# Fitting a nanobody to a Streptomyces NIPSNAP family protein

An arginine on a β-strand, with a tyrosine two places before it and a phenylalanine two places after, is the landmark of this site on a NIPSNAP family protein from Streptomyces. The binder is a 124-residue nanobody. All structures and binding effects here are predicted by computation, and none is measured at the bench.

Target sequence: MITCVIDYTIDPAKIDAFEEFARRWIDLVNRHGGTHHGYYLPGEGASDKALALFSFPDLASYERYRMLFGQDPEFIAADAVRDDSSCVIRYERTFMRPLLPSDPQDSR

Starting nanobody: EVQLVESGGGLVQPGGSLRLSCAASGRTFGIERMGWYRQAPGKGRELVAGIIINIDELGYADSVKGRFTISRDNAKNTLYLQMNSLRPEDTAVYYCAFFAREIYYGGGGEKSYWGQGTLVTVSS

Predicted structure:
Amino acid sequence: MITCVIDYTIDPAKIDAFEEFARRWIDLVNRHGGTHHGYYLPGEGASDKALALFSFPDLASYERYRMLFGQDPEFIAADAVRDDSSCVIRYERTFMRPLLPSDPQDSR
Amino acid sequence: EVQLVESGGGLVQPGGSLRLSCAASGRTFGIERMGWYRQAPGKGRELVAGIIINIDELGYADSVKGRFTISRDNAKNTLYLQMNSLRPEDTAVYYCAFFAREIYYGGGGEKSYWGQGTLVTVSS
Repeated sequence: MITCVIDYTIDPAKIDAFEEFARRWIDLVNRHGGTHHGYYLPGEGASDKALALFSFPDLASYERYRMLFGQDPEFIAADAVRDDSSCVIRYERTFMRPLLPSDPQDSR
Repeated sequence: EVQLVESGGGLVQPGGSLRLSCAASGRTFGIERMGWYRQAPGKGRELVAGIIINIDELGYADSVKGRFTISRDNAKNTLYLQMNSLRPEDTAVYYCAFFAREIYYGGGGEKSYWGQGTLVTVSS
């Protein structure tokens, strides 16, 4: 399992557009072979920082998802929400190995 | 800034083996993943095998698991694909690709480097 960690710098004046982009992207990841762990929006601290985390079972699953960029109408529509609003100033994606908590039901 | 040259393709009978090589030259600083991709006529490009360097993660397409092995030689700056038990459905142009860490600045995306491809034909 591999986890994508997306470190965003956003325009705080465009938070509603960023949230719409995020909702679409959560759905796209979940429907195309991934598991989305959520977007984490500004709270206390820097007003222009957000995180997103989502995982794929393997690199092949990630690559199939990646091939939909610029091809699938729903991916294109989600990109348009981000790009037309300019709500995202910058992001970086890193790959990490997840160390997730045990299922609470199993661990108890 | 990175140049990739594939070699080792050719015509082989079903059940045969080939070893593809991808020689990389230029600046490879900042490359985070690399792999072999293939495109059959009239089909989209697909991952065959890949490496995410920093987490030492290997990935294979389901159709090649147990038959193909990706490896690299850092001293020669070369990526390999060992292809065993070849089948007619493995017939494609095989591409080597290297990917820099993805950084977005309002229109950019993942920076990638691709070779010109090497043809593999599996036919009796």

Numbering is sequential along each chain and follows no antibody scheme. The landmark is target Arg93, whose strand makes backbone hydrogen bonds with the binder's CDR3 and whose side chain forms salt bridges with binder Glu32, Glu102 and Glu110. CDR2 covers a hydrophobic patch made of target Ile2, Leu59 and Phe95. On a target helix, Glu63 meets the binder's Arg33 in CDR1 and its framework residues Tyr37 and Leu47.

Each trial is compared with the parent sequence, meaning the best design up to that point.

## The target strand and the hydrophobic patch

Trial 1 makes Y104E and E110R in CDR3, and the variant is expected to be a much weaker binder. It has no reliable modelled pose, so only the old contacts offer clues. Binder Tyr104 hydrogen-bonds to target Arg82 and Asp83 and lies against Val88, Arg90 and Tyr91, while binder Glu110 pairs with target Arg93. Losing the ring could hurt, as could adding positive charge beside target Arg66 and Arg93.

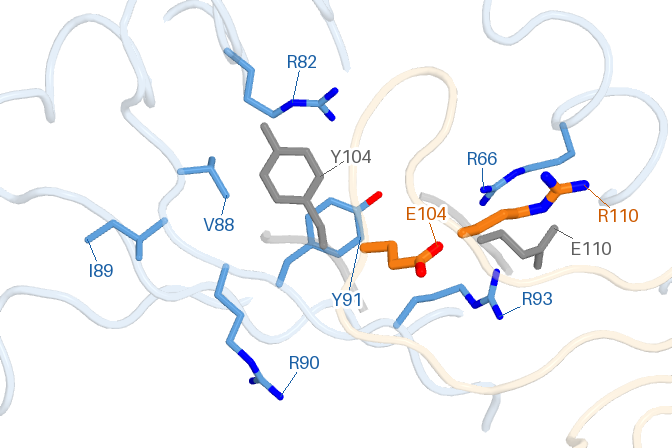
Y104E and E110R laid onto the parent's pose near target Arg66, Arg82, Tyr91 and Arg93, with old side chains gray, new ones orange and target residues blue. Throughout, dashed lines are the polar contacts of just the one model drawn; the text goes by what most predictions agree on, which may be fewer bonds.

Trial 2 makes I52L and I53V in CDR2, and it outperforms the parent sequence in silico. Binder Leu52 touches target Ile2, Leu59 and Phe95, just as isoleucine does, and position 53 has no lasting contact either way. Leucine's branching may suit the patch better, but the contacts show no clear cause, and neighboring binder Ile55 even loses some packing. Both mutations carry forward.

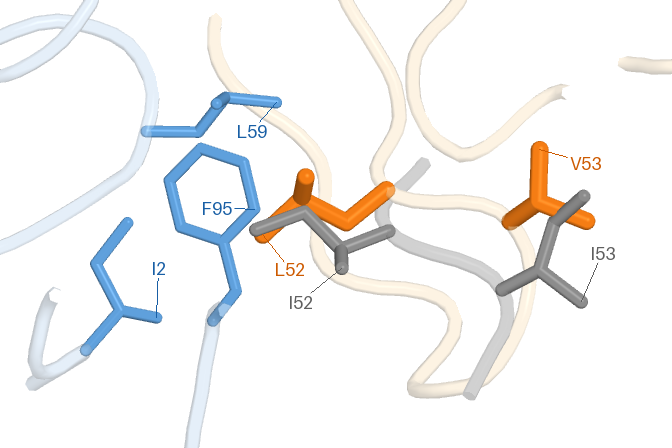
I52L and I53V beside target Ile2, Leu59 and Phe95.

With L52V and Y105M, trial 3 underperforms in silico. The shorter binder Val52 keeps target Leu59 and Phe95 but no longer reaches Ile2. In CDR3, Met105 still rests on target Arg90, without the tyrosine's hydrogen bond. Either loss could matter, even though binder Ile55 regains contact with the patch.

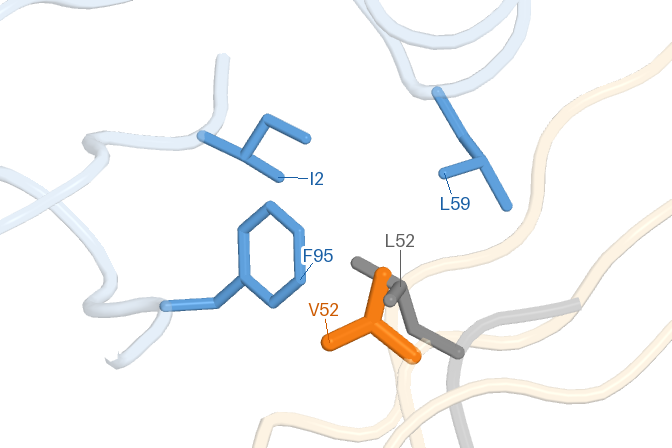
L52V against target Ile2, Leu59 and Phe95.

Trial 4 pairs I103H with Y104W and is expected to give a weaker binder. Binder His103 stays against target Glu92. Binder Trp104 keeps the backbone bond to target Tyr91 and picks up Ile89, but gives up Arg82, Val88 and the hydrogen bond to Asp83. This suggests that a larger ring is no substitute for tyrosine's shape and hydroxyl.

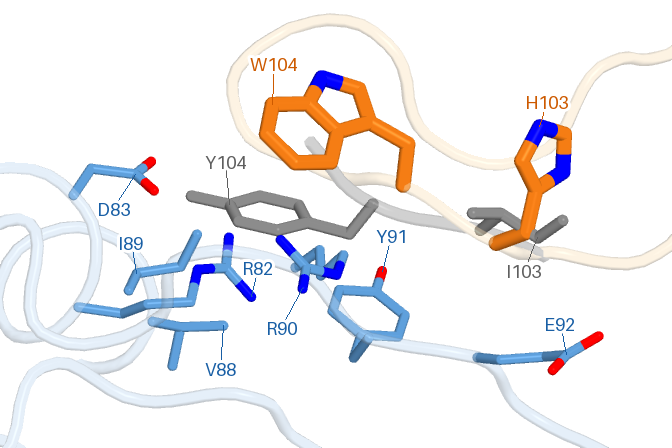
Y104W and I103H near target Arg82, Asp83 and Val88 through Glu92.

Trial 5 brings in E57Y and R101K, and the result is expected to be a stronger binder. In CDR2, Glu57 touches only target Ile2, whereas Tyr57 also covers Leu59, replacing a charge with a ring on a nonpolar surface. In CDR3, Lys101 keeps arginine's salt bridge to target Glu92 and adds hydrogen bonds to Thr94 and the Arg93 backbone. Either mutation could explain the gain, and both join the parent sequence.

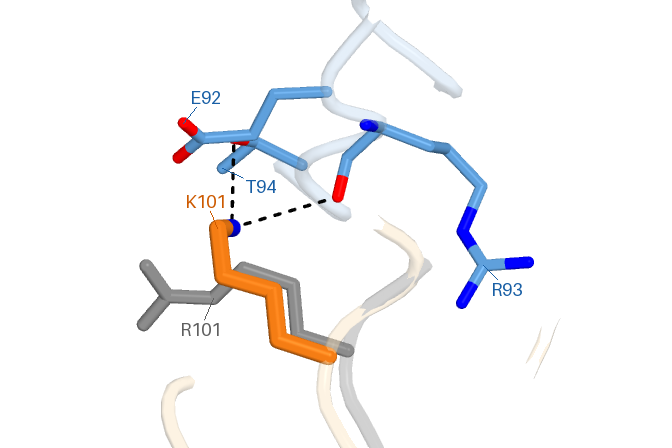
R101K beside target Glu92, Arg93 and Thr94.

L52P and Y105W, in trial 6, underperform by a wide margin in silico. The complex cannot be placed with confidence. Proline may distort the binder's backbone where Leu52 meets the hydrophobic patch, and tryptophan may not reproduce the hydrogen bond from binder Tyr105 to target Arg90.

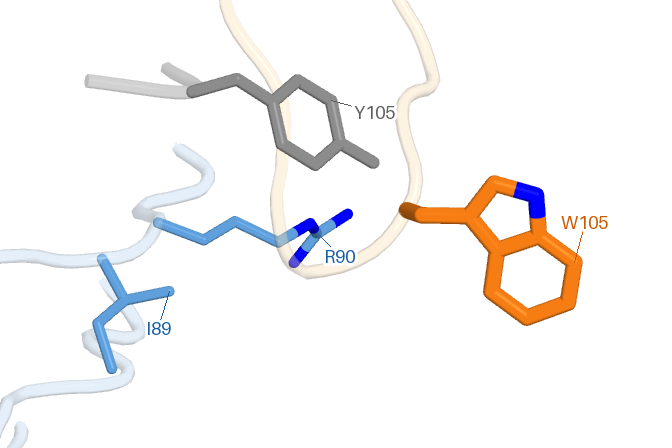
Y105W laid onto the parent's pose, next to target Ile89 and Arg90.

Trial 7 combines L52M and Y57W, giving what is expected to be a far weaker binder. Both positions lose target Leu59. Binder Met52 retains target Ile2 and Phe95, while binder Trp57 lies on target Met1 and Ile2. Binder Ile55 also leaves target Phe95 and Met96. Both new side chains are hydrophobic, so the problem is probably shape.

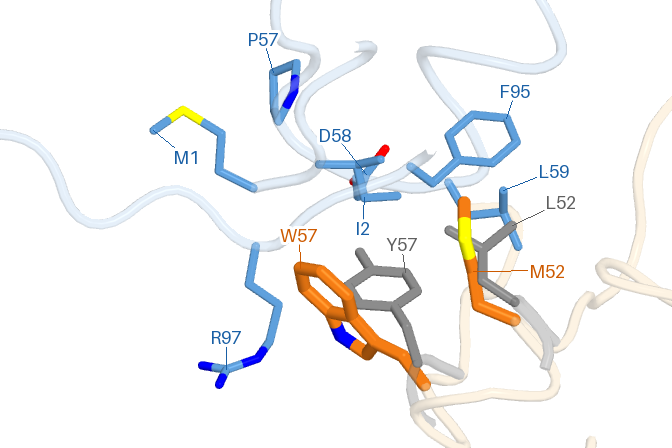
Y57W and L52M near target Met1, Ile2, Leu59 and Phe95.

Trial 8 makes I51V and G59A in CDR2 and strongly underperforms in silico. Binder position 51 only grazes target Leu59 before and after. The added methyl of binder Ala59 packs against that leucine, yet binder Ile55 loses target Phe95 and Met96. One small new contact may be displacing the rest of the loop, though the valine could also contribute.

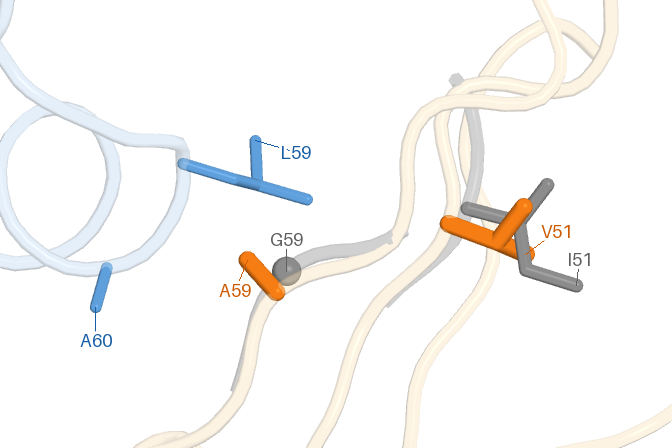
G59A and I51V by target Leu59 and Ala60.

## The charged residues between helix and strand

In trial 9, E102F and E110W are expected to make a much weaker binder. Both binder glutamates form salt bridges with target Arg66 and Arg93, and Glu102 also bonds to the strand's backbone. Binder Phe102 merely brushes target Tyr91, while binder Trp110 lies on target Arg93 and Phe95. Binder Lys101 loses its hydrogen bonds too. Aromatic packing apparently cannot replace this polar network.

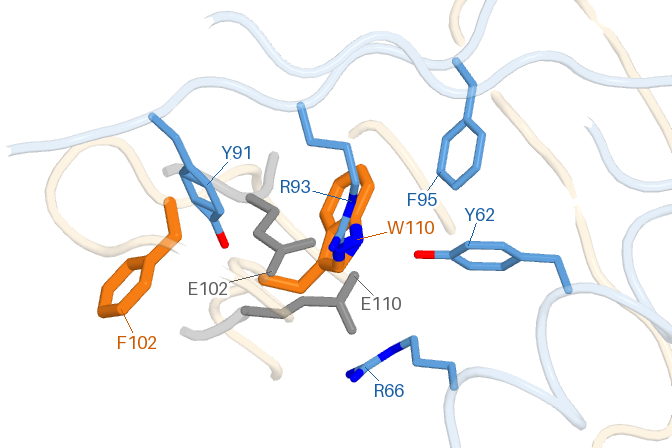
E102F and E110W among target Tyr62, Arg66, Tyr91, Arg93 and Phe95.

Trial 10, R33S with I103L, underperforms heavily in silico. No dependable pose emerges. In the parent, binder Arg33 pairs with target Glu63 and touches Phe95, and binder Ile103 rests on target Arg90. A short, neutral serine cannot supply that salt bridge, which is a plausible cause, although the leucine's effect is unknown.

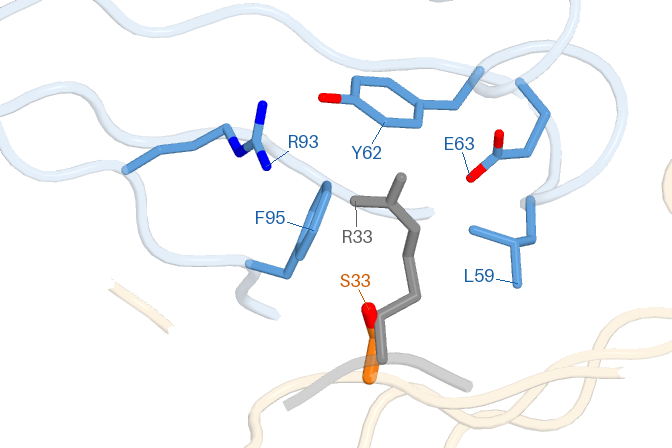
R33S near target Glu63, Arg93 and Phe95.

Trial 11 introduces I55L and K101S, and a weaker binder is expected. Binder Leu55 keeps target Phe95 and Met96 and adds Arg97. Binder Ser101, however, has none of lysine's contacts with target Glu92, Arg93 and Thr94. The serine is the likelier culprit, presumably because it falls short of the strand.

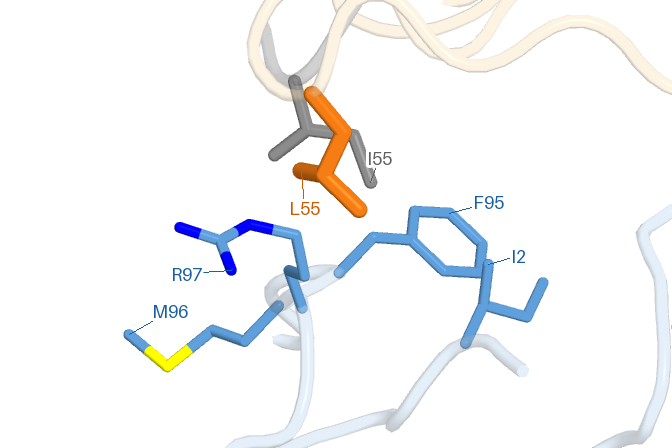
I55L with target Ile2, Phe95, Met96 and Arg97.

R33M and K101R make up trial 12, which underperforms the parent sequence in silico. Binder Met33 touches target Leu59 and Glu63 but has no charge to pair with the acid. Binder Arg101 holds the salt bridge to target Glu92 while lacking lysine's hydrogen bonds, and binder Glu110 loses its bridge to target Arg93. The remaining packing does not seem to offset those polar losses.

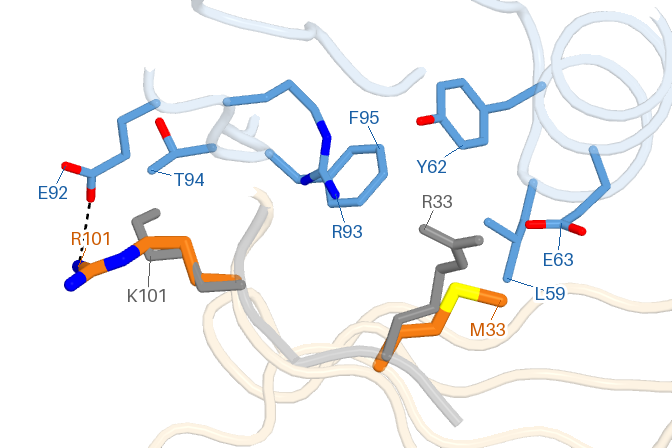
R33M and K101R near target Leu59, Glu63 and Glu92 through Phe95.

## Around target Leu59 and the rim of the interface

Trial 13 replaces two glycines through G50R and G106Y, and the variant is expected to be a far weaker binder. Its placement on the target is uncertain. In the parent, binder Gly50 skims target Leu59, and binder Gly106 skims target Val88 and Ile89. Large side chains may crowd these spots or prevent backbone shapes that glycine allows.

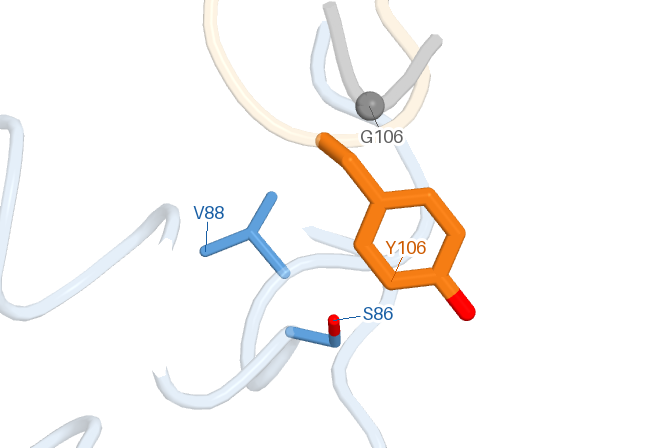
G106Y beside target Ser86 and Val88.

Trial 14 combines Y57E with G106Y and underperforms markedly in silico. Binder Glu57 keeps target Ile2 but loses Leu59, and binder Tyr37, Leu47 and Ile55 each lose some packing. Binder Tyr106 makes only a glancing contact with target Ile89. The result fits a useful role for binder Tyr57, but G106Y appears in both this trial and the previous one and may carry its own cost.

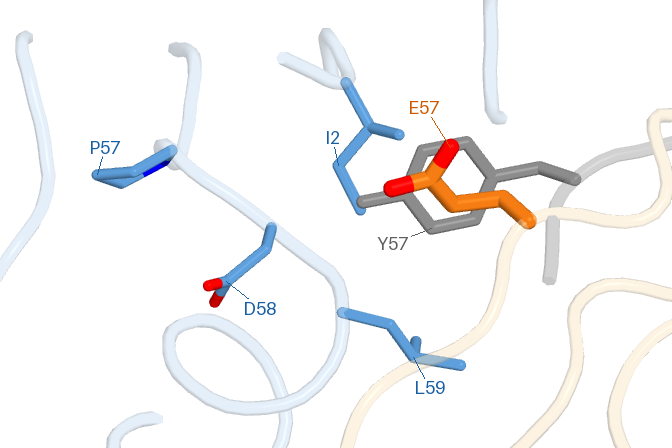
Y57E with target Ile2, Pro57, Asp58 and Leu59.

For trial 15, I51N plus Y57P, the expectation is a much weaker binder. There is no trustworthy pose to inspect. Proline removes the aromatic ring that covers target Ile2 and Leu59, and asparagine puts a polar group at a position that probably supports CDR2 from within.

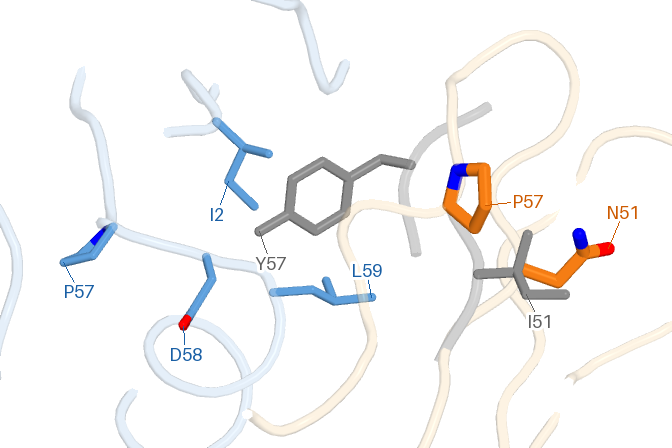
Y57P and I51N near target Ile2, Pro57, Asp58 and Leu59.

Trial 16 makes L58I in CDR2 and A100E in CDR3, and the pair outperforms the parent sequence in silico. Neither position contacts the target consistently before or after, so the contacts do not explain the gain. Effects on loop shape or longer-range charge attraction are only guesses. Both mutations are kept.

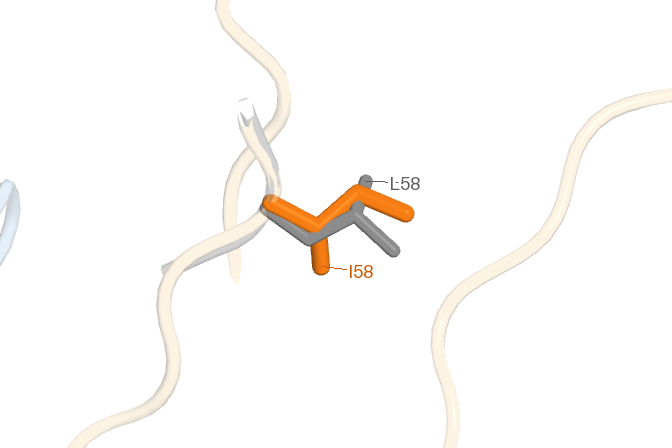
L58I, with no target residue close enough to be drawn.

## Target Glu63, Arg66 and Arg93

With E102D and G107N, trial 17 performs about level with the parent sequence in silico. Binder Asp102 preserves the salt bridges to target Arg66 and Arg93, the hydrogen bond to Tyr91 and the backbone pairing. Binder Asn107, like the glycine, makes no lasting contact, and binder Tyr105 loses its hydrogen bond to target Arg90. A shorter acid seems tolerated, but neither mutation is carried forward.

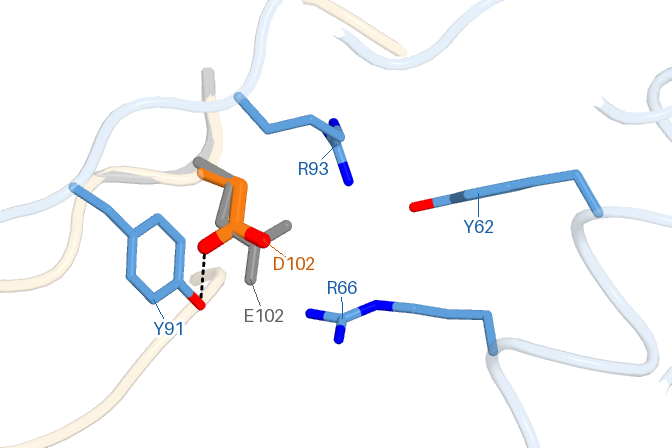
E102D among target Tyr62, Arg66, Tyr91 and Arg93.

Trial 18 makes R33E and G50K and is expected to yield a much weaker binder. New salt bridges do form, from binder Glu33 to target Arg93 and from binder Lys50 to target Glu63. However, Glu33 also sits near that same target acid, and binder Glu32 loses target Arg93 and Phe95. Repulsion and displaced contacts probably outweigh the new pairs.

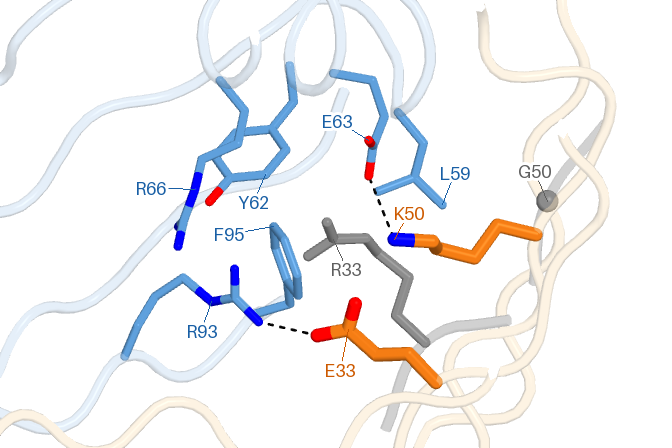
R33E and G50K near target Leu59, Glu63, Arg66, Arg93 and Phe95.

R33T and E102L, in trial 19, underperform in silico. Binder Thr33 loses the salt bridge to target Glu63 and scarcely reaches Arg66 and Phe95. Binder Leu102 keeps the backbone bond and the packing on target Tyr91 and Arg93, but loses the acid's salt bridges and side-chain hydrogen bond. Charge pairing appears to matter, though the cost cannot be divided between the two positions.

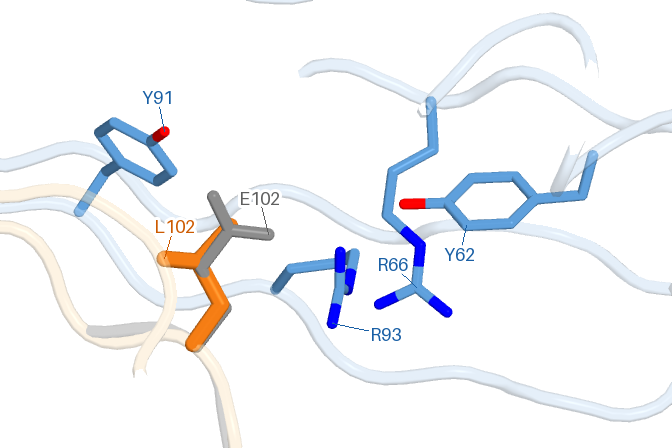
E102L among target Tyr62, Arg66, Tyr91 and Arg93.

## The whole interface

The best design is the one from trial 16. It carries I52L, I53V, E57Y, L58I, A100E and R101K, and it is expected to be a much stronger binder than the starting nanobody.

Final sequence: EVQLVESGGGLVQPGGSLRLSCAASGRTFGIERMGWYRQAPGKGRELVAGILVNIDYIGYADSVKGRFTISRDNAKNTLYLQMNSLRPEDTAVYYCAFFEKEIYYGGGGEKSYWGQGTLVTVSS

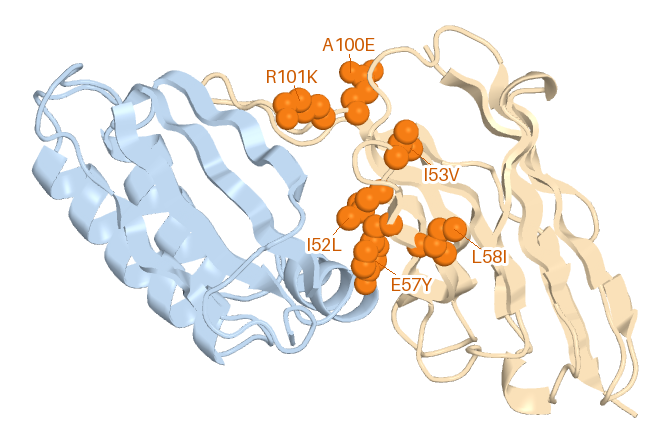
The final complex, with the target pale blue, the binder pale orange and the side chains that differ from the start as orange spheres.

Every trial changes two residues, so preferences at single positions are inferences. Along the target strand, the predictions favor a CDR3 that pairs its backbone with target Tyr91 and Arg93. On the binder, that goes with lysine at 101 for its hydrogen bonds, tyrosine at 104 reaching target Arg82 and Asp83, and tyrosine at 105 against target Arg90.

Between strand and helix, they favor complementary charges. Binder Glu110 and either glutamate or aspartate at 102 face target Arg66 and Arg93, with binder Glu32 also pairing with Arg93. Binder Arg33 and Tyr37 hold target Glu63.

On the patch of target Ile2, Leu59 and Phe95, they favor a close hydrophobic fit from binder Leu52 and Tyr57, flanked by Leu47 and Ile55. The predicted changes to avoid in the binder are proline at 52 or 57, tryptophan in place of the tyrosines at 57, 104 and 105, added bulk at glycines 50, 59 and 106, and removal or reversal of the charges at 33, 101, 102 and 110.